# Variants of a minibinder against a CheW-like protein

The target was a CheW-like domain-containing protein from Candidatus Marinimicrobia.

Target sequence: MPHHAGNFDRTNTANSKESGLVQLVCFKLSQEDFGVDIHRVQEINRRVTVTRIPQSAAFVEGVIDLRGKIVPVIDLRRRFGFPVITEQSKESRIVVVETSKMTVGMIVDEVTEVLRLPTDSIKPTPELAQSDVEHQYILGVTNFPVARDEATGKTERLLIVLDMDQVFSKEEAKTLRELSEDLKS

Starting minibinder sequence: PSKFAITVRDPDTDKVLARLIYDSAKGDRITFESVELGGRDDLGVRVNDQEIYADDDEEFVIEPIPQ

Co-folded model of the target and the binder:
């Protein structure tokens, strides 16, 4: 049963898979630039009131109601061990993504652009190999062009490409799904 | 898929308020920008020379378009 949306889109040519381009929705967490595959992104919403869940894991901010669907919201800064600022930025957004395990909302500090990059420009994490926690979440890294920085003269920044299927363990995903089901009343 | 619909939707009525097509195969560029209008914080999305906005009560939806 072939089709182009959901299961498979077209024939498996090199351009559509490995030698082609990937489109990444880029966002900031603290001072770092991150990207996720645009195909994972369902919505980008203003940060709304999140219903806090007592005794949930520290990186779980709570849940939101998206038109009758309860979606858990996570704080990637806490998940990755970055400093957490309690004040909201006006640029802060909730990026709703689909993973192989569940749909989740991610609190980010800013959504910036969609980058098109050669898939093979995304390299394994060479310098981050000393951090087991970061390896689990990272598909790879790449450089991307930016406007020239007046202070440094730099025209590139490092982009950390997330592997959304690895951000949660099976156990964590089960706990989040159960939390969402318990709140659907 | 190389095409995506970027849609602004009213979450209360489910009405489509604005829509742009991003086509990476054509080399389209897409950027996001927070725009302050009258003390409100709107999210703008630009595809090439076209721009649409969602205010703080509206949603941006990104959907792939089948080939």
């Amino acid at each position: 049963m072939p089709h182009h949306a959901g299961n498979f889109d077209r024939t498996n040519t090199a351009n559509s898979k490995e030698s082609g381009l990937v489109q990444l929705v880029c966002f900031k967490l603290s001072q770092e630039d991150f990207g996720v595959d645009i195909h994972r992104v369902q919505e980008i919403n203003r940060r709304v009131t999140v219903t806090r869940i007592p005794q949930s894991a520290a990186f779980v901010e709570g849940v939101i109601d998206l038109r009758g669907k309860i979606v858990p919201v996570i704080d990637l800064r806490r998940r990755f061990g970055f400093p957490v600022i309690t004040e909201q930025s006006k640029e802060s957004r909730i990026v709703v993504v689909e993973t192989s395990k569940m749909t989740v909302g991610m609190i980010v500090d800013e959504v910036t652009e969609v980058l098109r990059l050669p898939t093979d420009s995304i390299k394994p994490t060479p310098e981050l190999a000393q951090s087991d926690v970061e390896h689990q979440y990272i598909l790879g890294v790449t450089n991307f062009p930016v406007a020239r920085d007046e202070a440094t003269g730099k025209t590139e920044r490092l982009l950390i490409v997330l592997d959304m299927d690895q951000v949660f363990s099976k156990e964590e995903a089960k706990t989040l799904r159960e939390l969402s089901e318990d709140l659907k009343s | 898929p190389s095409k995506f619909a970027i849609t602004v939707r009213d979450p209360d009525t489910d009405k489509v308020l604005a829509r742009l097509i991003y086509d990476s195969a054509k080399g389209d560029r897409i950027t996001f920008e927070s725009v302050e209008l009258g003390g409100r914080d709107d999210l703008g999305v630009r595809v090439n020379d076209q721009e649409i906005y969602a205010d703080d009560d509206e949603e941006f939806v990104i959907e792939p378009i089948p080939q």

All structures and binding outcomes here were computed, and none was measured experimentally.

## Trial 1

The edit D to W at position 56 gave worse predicted binding than the starting design, which served as the first template (the best design so far). The binder's loop residue D56 had rested against target R46 and formed a salt bridge with it. The variant could not be placed confidently, but tryptophan has no charge to offer an arginine, which probably contributed.

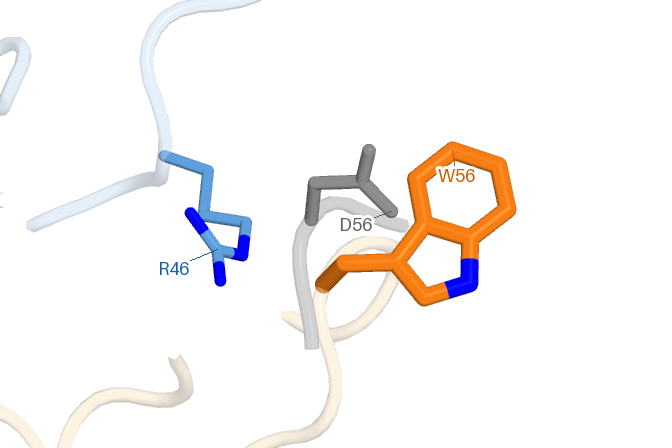
D to W at position 56 beside target R46, with the old side chain gray, the new one orange and the target residue blue. Dashes in these pictures mark polar contacts in a single prediction; the discussion ignores those that don't recur across predictions.

## Trial 2

A variant with P to K at position 1 and S to L at position 24 was expected to bind less avidly than the template. Both were binder loop positions: P1 had leaned on target H39, while S24 had touched target Q23 and R116 and hydrogen-bonded to Q23. Leucine lacks the hydroxyl for that bond, but no reliable complex emerged, and either edit could have been responsible.

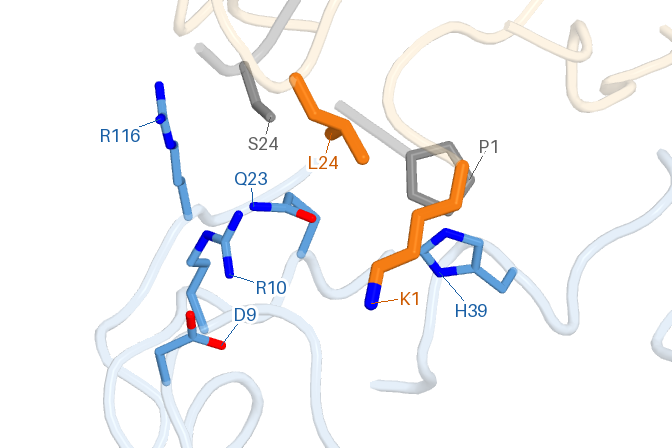
S to L at position 24 and P to K at position 1, with target residues including Q23, H39 and R116.

## Trial 3

Set against the template, G to K at position 27 ranked far lower for predicted binding. The binder's G27 had only grazed target R116, and the variant's placement was uncertain, so the contacts explained little. The loop may have needed backbone angles that suit glycine, or the lysine may have been repelled by the arginine.

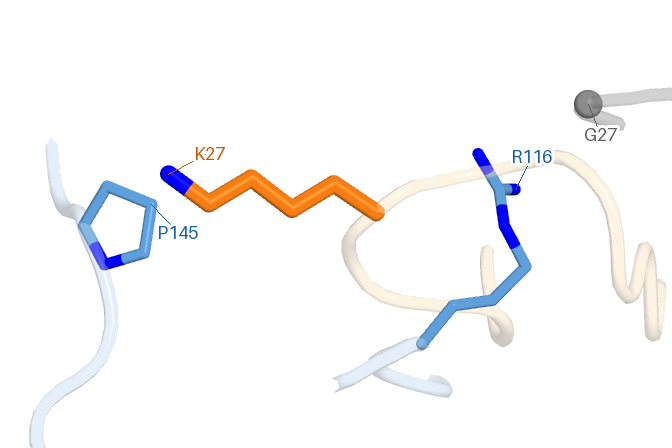
G to K at position 27, laid onto the template's pose near target R116 and P145.

## Trial 4

In the model, E to S at position 59 made the binder stickier toward the target. On binder strand 6, E59 had formed a salt bridge with target R67 but also sat close to the negative charge of target E43. Serine hydrogen-bonded to E43 instead, and trading repulsion for a bond apparently outweighed the lost bridge. Binder D14 and V61 also settled against target R67 and E43, respectively, while binder Y22 left target Q23. This variant became the template.

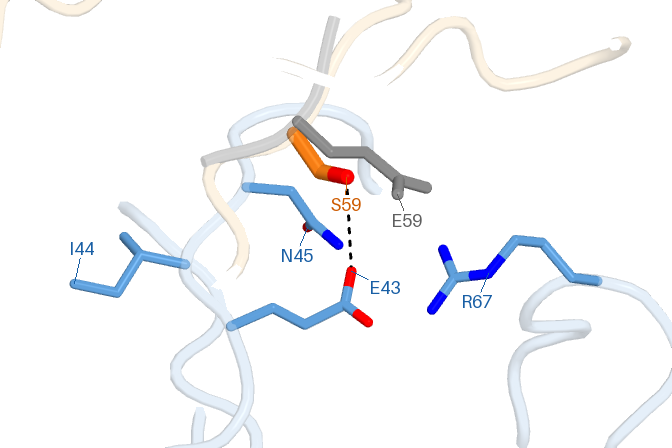
E to S at position 59 among target E43, I44, N45 and R67.

## Trial 5

Together, F to K at position 4 and F to H at position 60 greatly weakened predicted binding. On binder strand 1, F4 had covered target I38 and H39, while binder F60 had shared a backbone hydrogen bond with target I44. The variant found no convincing placement. Both replacements were more polar and might have disturbed hydrophobic packing, though their effects could not be separated.

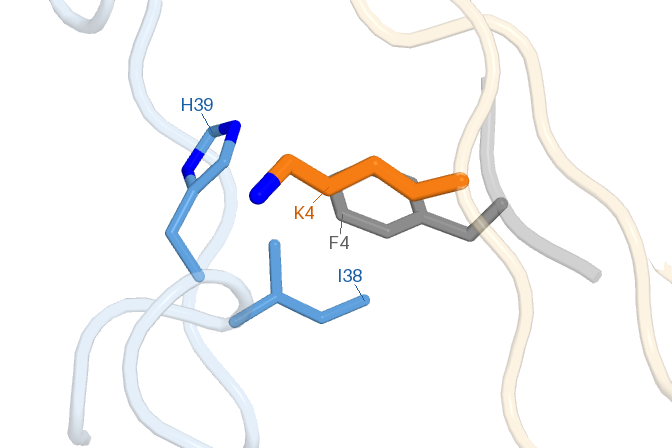
F to K at position 4, superimposed on the template's pose beside target I38 and H39.

## Trial 6

According to the prediction, the variant with Y to R at position 22 and I to P at position 30 bound far worse than the template. On binder strand 2, Y22 had lain across target I38 and V114. On strand 3, binder I30 had met V114 through both packing and a backbone hydrogen bond. No trustworthy complex resulted, and both edits were suspect: arginine brings charge to a hydrophobic patch, and proline, lacking an amide hydrogen, tends to disrupt strand pairing.

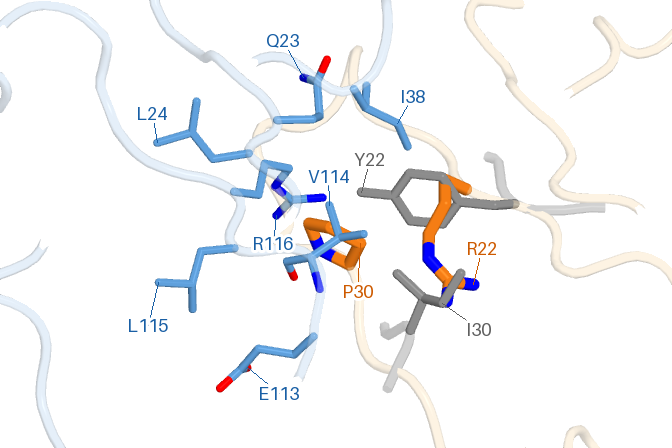
I to P at position 30 and Y to R at position 22, laid onto the template's pose near target residues including I38 and V114.

## Trial 7

With P to R at position 11, the binder was expected to bind far more avidly than the template. The loop proline had scarcely reached target R67, whereas arginine hydrogen-bonded to target N45 and lay against L66. Its long aliphatic stem and polar tip seemed well suited to that mixed surface. Binder S59 gained a hydrogen bond to N45 too, and binder D42 a salt bridge to target R46, although binder D41 lost contact with target K90. The edit was carried forward.

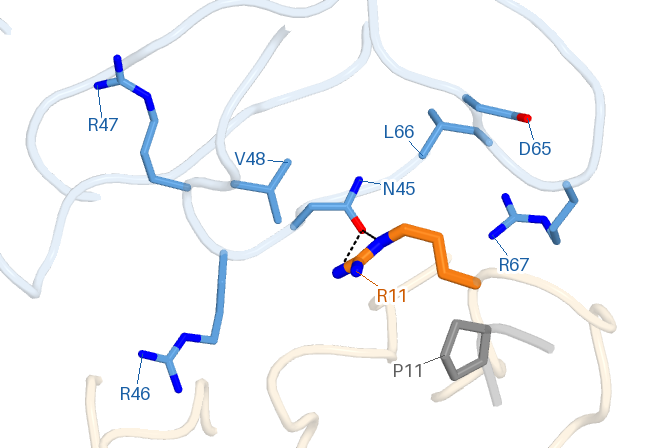
P to R at position 11, with target residues including N45, L66 and R67.

## Trial 8

Compared with the template, S to Y at position 59 plus I to S at position 62 ranked far lower for computed binding. Binder S59 had hydrogen-bonded to target E43 and N45. Farther along strand 6, binder I62 had nestled against target I38 and V41 and paired with the backbone of target Q42. The variant's position was unresolved. Tyrosine may have crowded a small polar site, serine may have left a hydrophobic patch uncovered, or both.

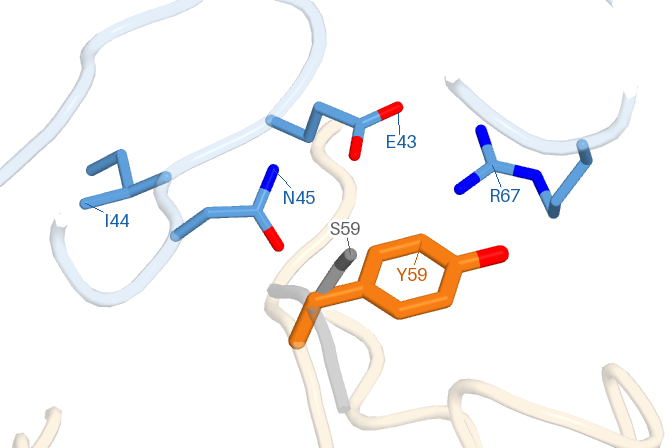
S to Y at position 59 near target E43, I44, N45 and R67.

## Trial 9

As modeled, D to E at position 41 left the binder far less sticky. On binder strand 4, D41 had made a backbone hydrogen bond with target R46. Glutamate lay against target K90 instead, and the salt bridge from binder D42 to R46 disappeared. One extra methylene seemed to have unsettled this segment, though these contacts may not account for so large a loss.

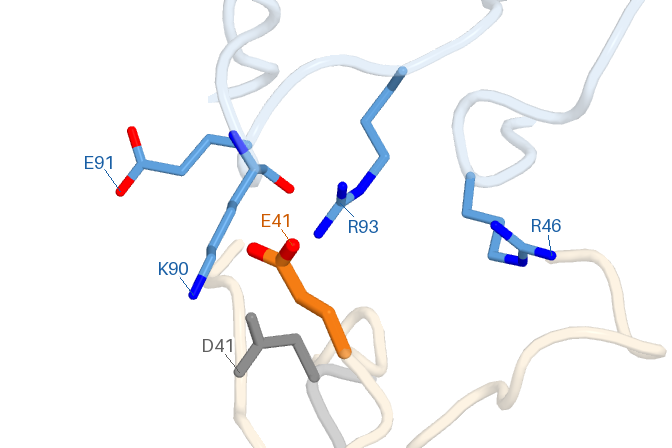
D to E at position 41 among target R46, K90, E91 and R93.

## Trial 10

Combining T to S at position 31 with F to I at position 60 improved predicted binding. On binder strand 3, T31 had only skimmed target T112 and E113, whereas serine sat against E113. Binder I60 kept the backbone hydrogen bond to target I44, which evidently needed no aromatic ring, and binder F32 lost contact with target V114. The strands may have seated more comfortably, but neither edit could be credited alone. Both entered the template.

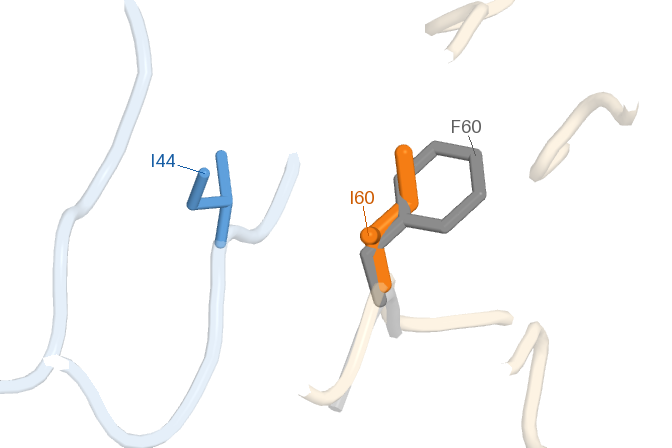
F to I at position 60 beside target I44.

## Trial 11

The variant with I to L at position 30 and D to Y at position 42 was predicted to bind better than the template. Leucine preserved the packing and backbone bond with target V114. Binder D42 by now only brushed target R46 and R93, as did the tyrosine.

The contacts changed elsewhere. Binder P1 met target H39, binder S34 hydrogen-bonded to target E91, and binder D41 exchanged its backbone bond to target R46 for a salt bridge with K90, while binder V61 left target E43. This suggested an indirect benefit that could not be assigned to either edit, and both were kept.

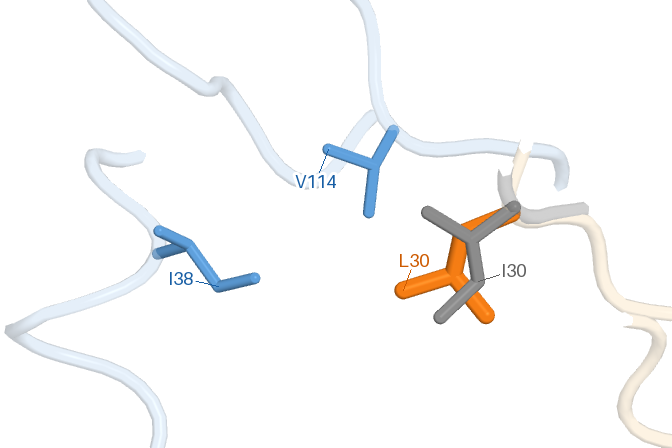
I to L at position 30 beside target I38 and V114.

## Trial 12

After V to L at position 61, the binder was expected to bind about as well as the template. The strand 6 valine had sat at the fringe of target Q42, E43 and R67. Leucine reached target E43, but binder L43 lost contact with target R46. A hydrocarbon against a charged residue presumably offered little, and the edit was not retained.

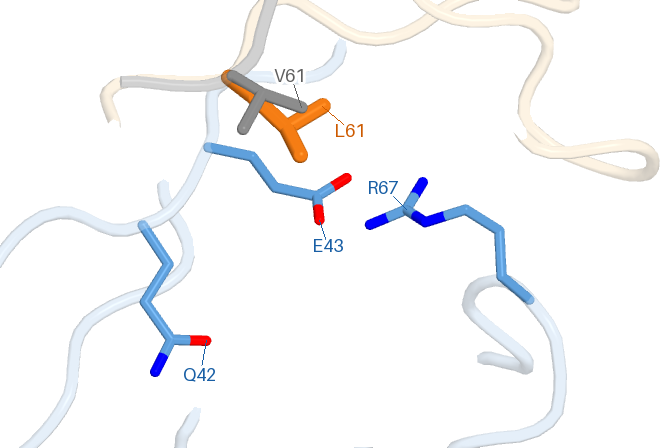
V to L at position 61 near target Q42, E43 and R67.

## Trial 13

D to Q at position 10 ranked about level with the template for predicted binding. On binder strand 1, both residues hardly touched target R67, which probably explained why removing the charge mattered little. Binder D41 regained its backbone bond to target R46 without evident benefit, and the template stood.

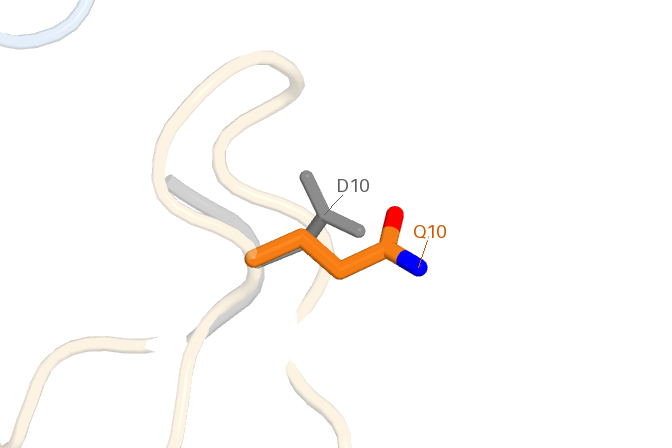
D to Q at position 10, with no target residue close enough to be drawn.

## Trial 14

In the model, S to T at position 31 with E to Q at position 58 left the binder about as sticky as before. Restoring threonine loosened the contact with target E113, while binder position 58, on strand 6, stayed at the margin of target N45. Unless the edits offset each other, serine at position 31 was dispensable. Neither edit was kept.

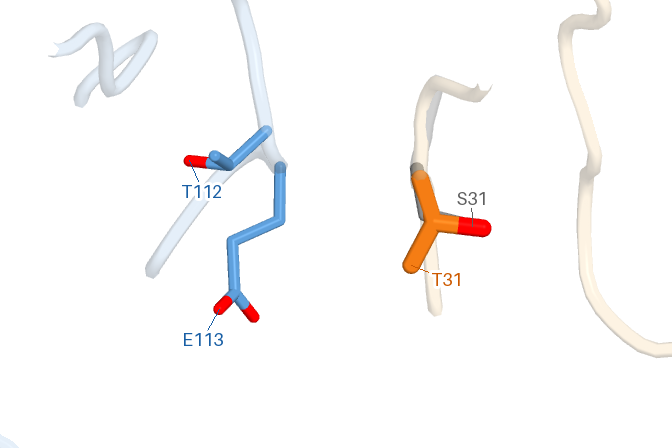
S to T at position 31 beside target T112 and E113.

## Trial 15

The edit L to E at position 43 had essentially no effect on predicted binding. On binder strand 4, leucine had contacted target I44, R46 and R93. Glutamate kept only R93 but formed a salt bridge with it. Binder R11 also gained packing against target N45 and V48, and binder D41 lost its packing against target K90. Charge pairing may have roughly repaid the lost surface, and the template was unchanged.

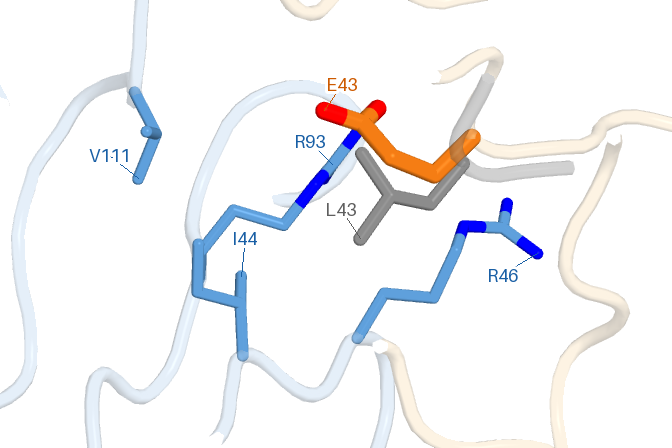
L to E at position 43 among target I44, R46, R93 and V111.

## Trial 16

According to the prediction, Y to M at position 42 gave much the same binding as the template. Tyrosine had only glanced off target R46 and R93, and methionine merely brushed R93, so the ring apparently added little. Binder S34 lost its hydrogen bond to target E91 at no clear cost. Tyrosine stayed.

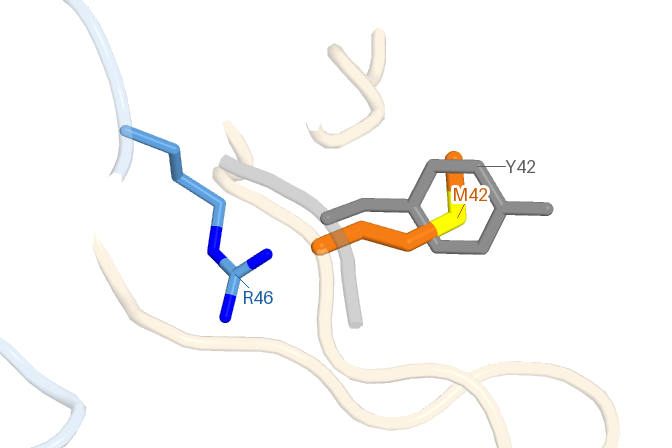
Y to M at position 42 near target R46.

## Trial 17

With L to Y at position 30, the binder was expected to bind far less avidly than the template. Tyrosine retained the packing and backbone bond with target V114. However, binder S24 lost its hydrogen bond to target Q23, and binder S31 and D41 stopped packing against target E113 and K90, respectively. New contacts, including a salt bridge from D41 to target R46, did not compensate. The ring was probably too bulky and shifted the surrounding interface.

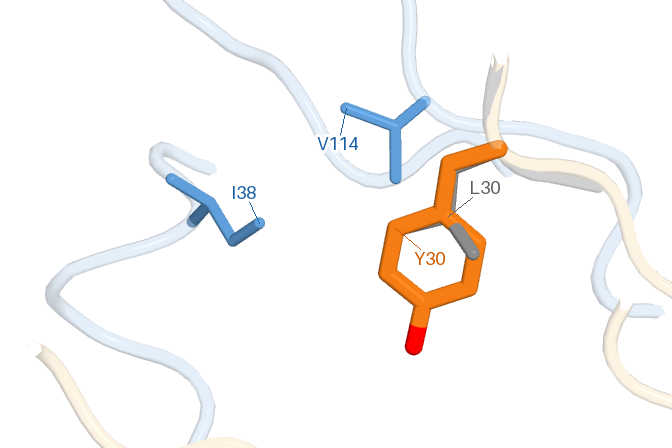
L to Y at position 30 beside target I38 and V114.

## Trial 18

Judged against the template, S to P at position 34 ranked about equally for computed binding. The strand 3 serine had hydrogen-bonded to target E91 and R93, whereas proline simply rested on E91. Binder P1 also left target H39, and binder L43 left target I44 and R46. The contacts did not explain this tolerance, though the serine's bonds appeared expendable. The edit was not adopted.

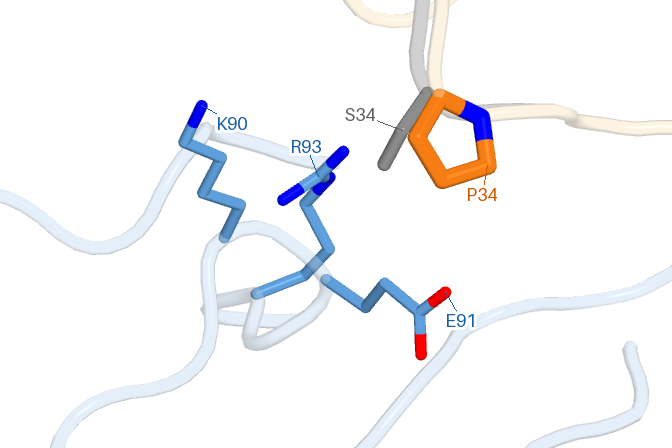
S to P at position 34 near target K90, E91 and R93.

## The final design and what the target favored

The best design was the template from trial 11, which had a confidently modeled interface and far better predicted binding than the start. It carried P to R at position 11, I to L at position 30, T to S at position 31, D to Y at position 42, E to S at position 59 and F to I at position 60.

Final sequence: PSKFAITVRDRDTDKVLARLIYDSAKGDRLSFESVELGGRDYLGVRVNDQEIYADDDESIVIEPIPQ

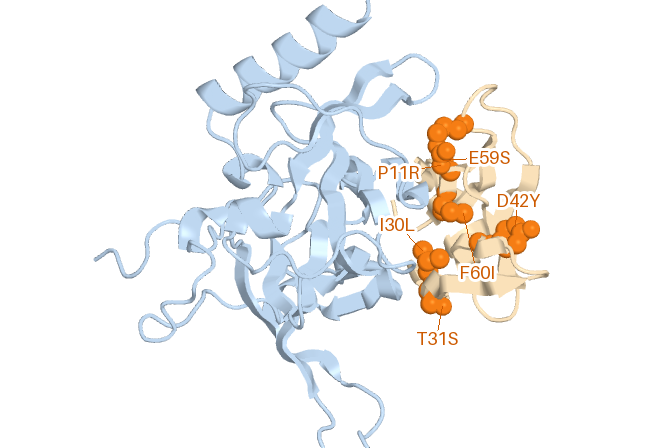
The whole final complex, with the target pale blue, the binder pale orange and side chains that differ from the start as orange spheres.

The predictions favored a binder that paired two strands with the target's backbone: binder positions 30 and 32 with target V114 and T112, and binder positions 60 and 62 with target I44 and Q42. Around these bonds, binder F4, Y22, L30, F32 and I62 covered the hydrophobic surface of target I38, I44, V111 and V114. Leucine or isoleucine suited binder position 30, and isoleucine or phenylalanine suited position 60.

At the polar edge, the clearest preferences were for arginine at binder position 11, reaching target N45 and L66, and a small hydrogen-bonding serine at position 59, facing target E43 and N45. The predictions also favored keeping binder G27, and binder D41 and D56 near target K90 and R46. Binder positions 10, 34, 42, 43 and 61 tolerated the single edits tried.

The models argued against tyrosine at binder position 30, lysine at 27, glutamate at 41 or 59, and tryptophan at 56. Less directly, because those edits came in pairs, they disfavored proline at position 30 and charged or small polar residues over the target's hydrophobic patch.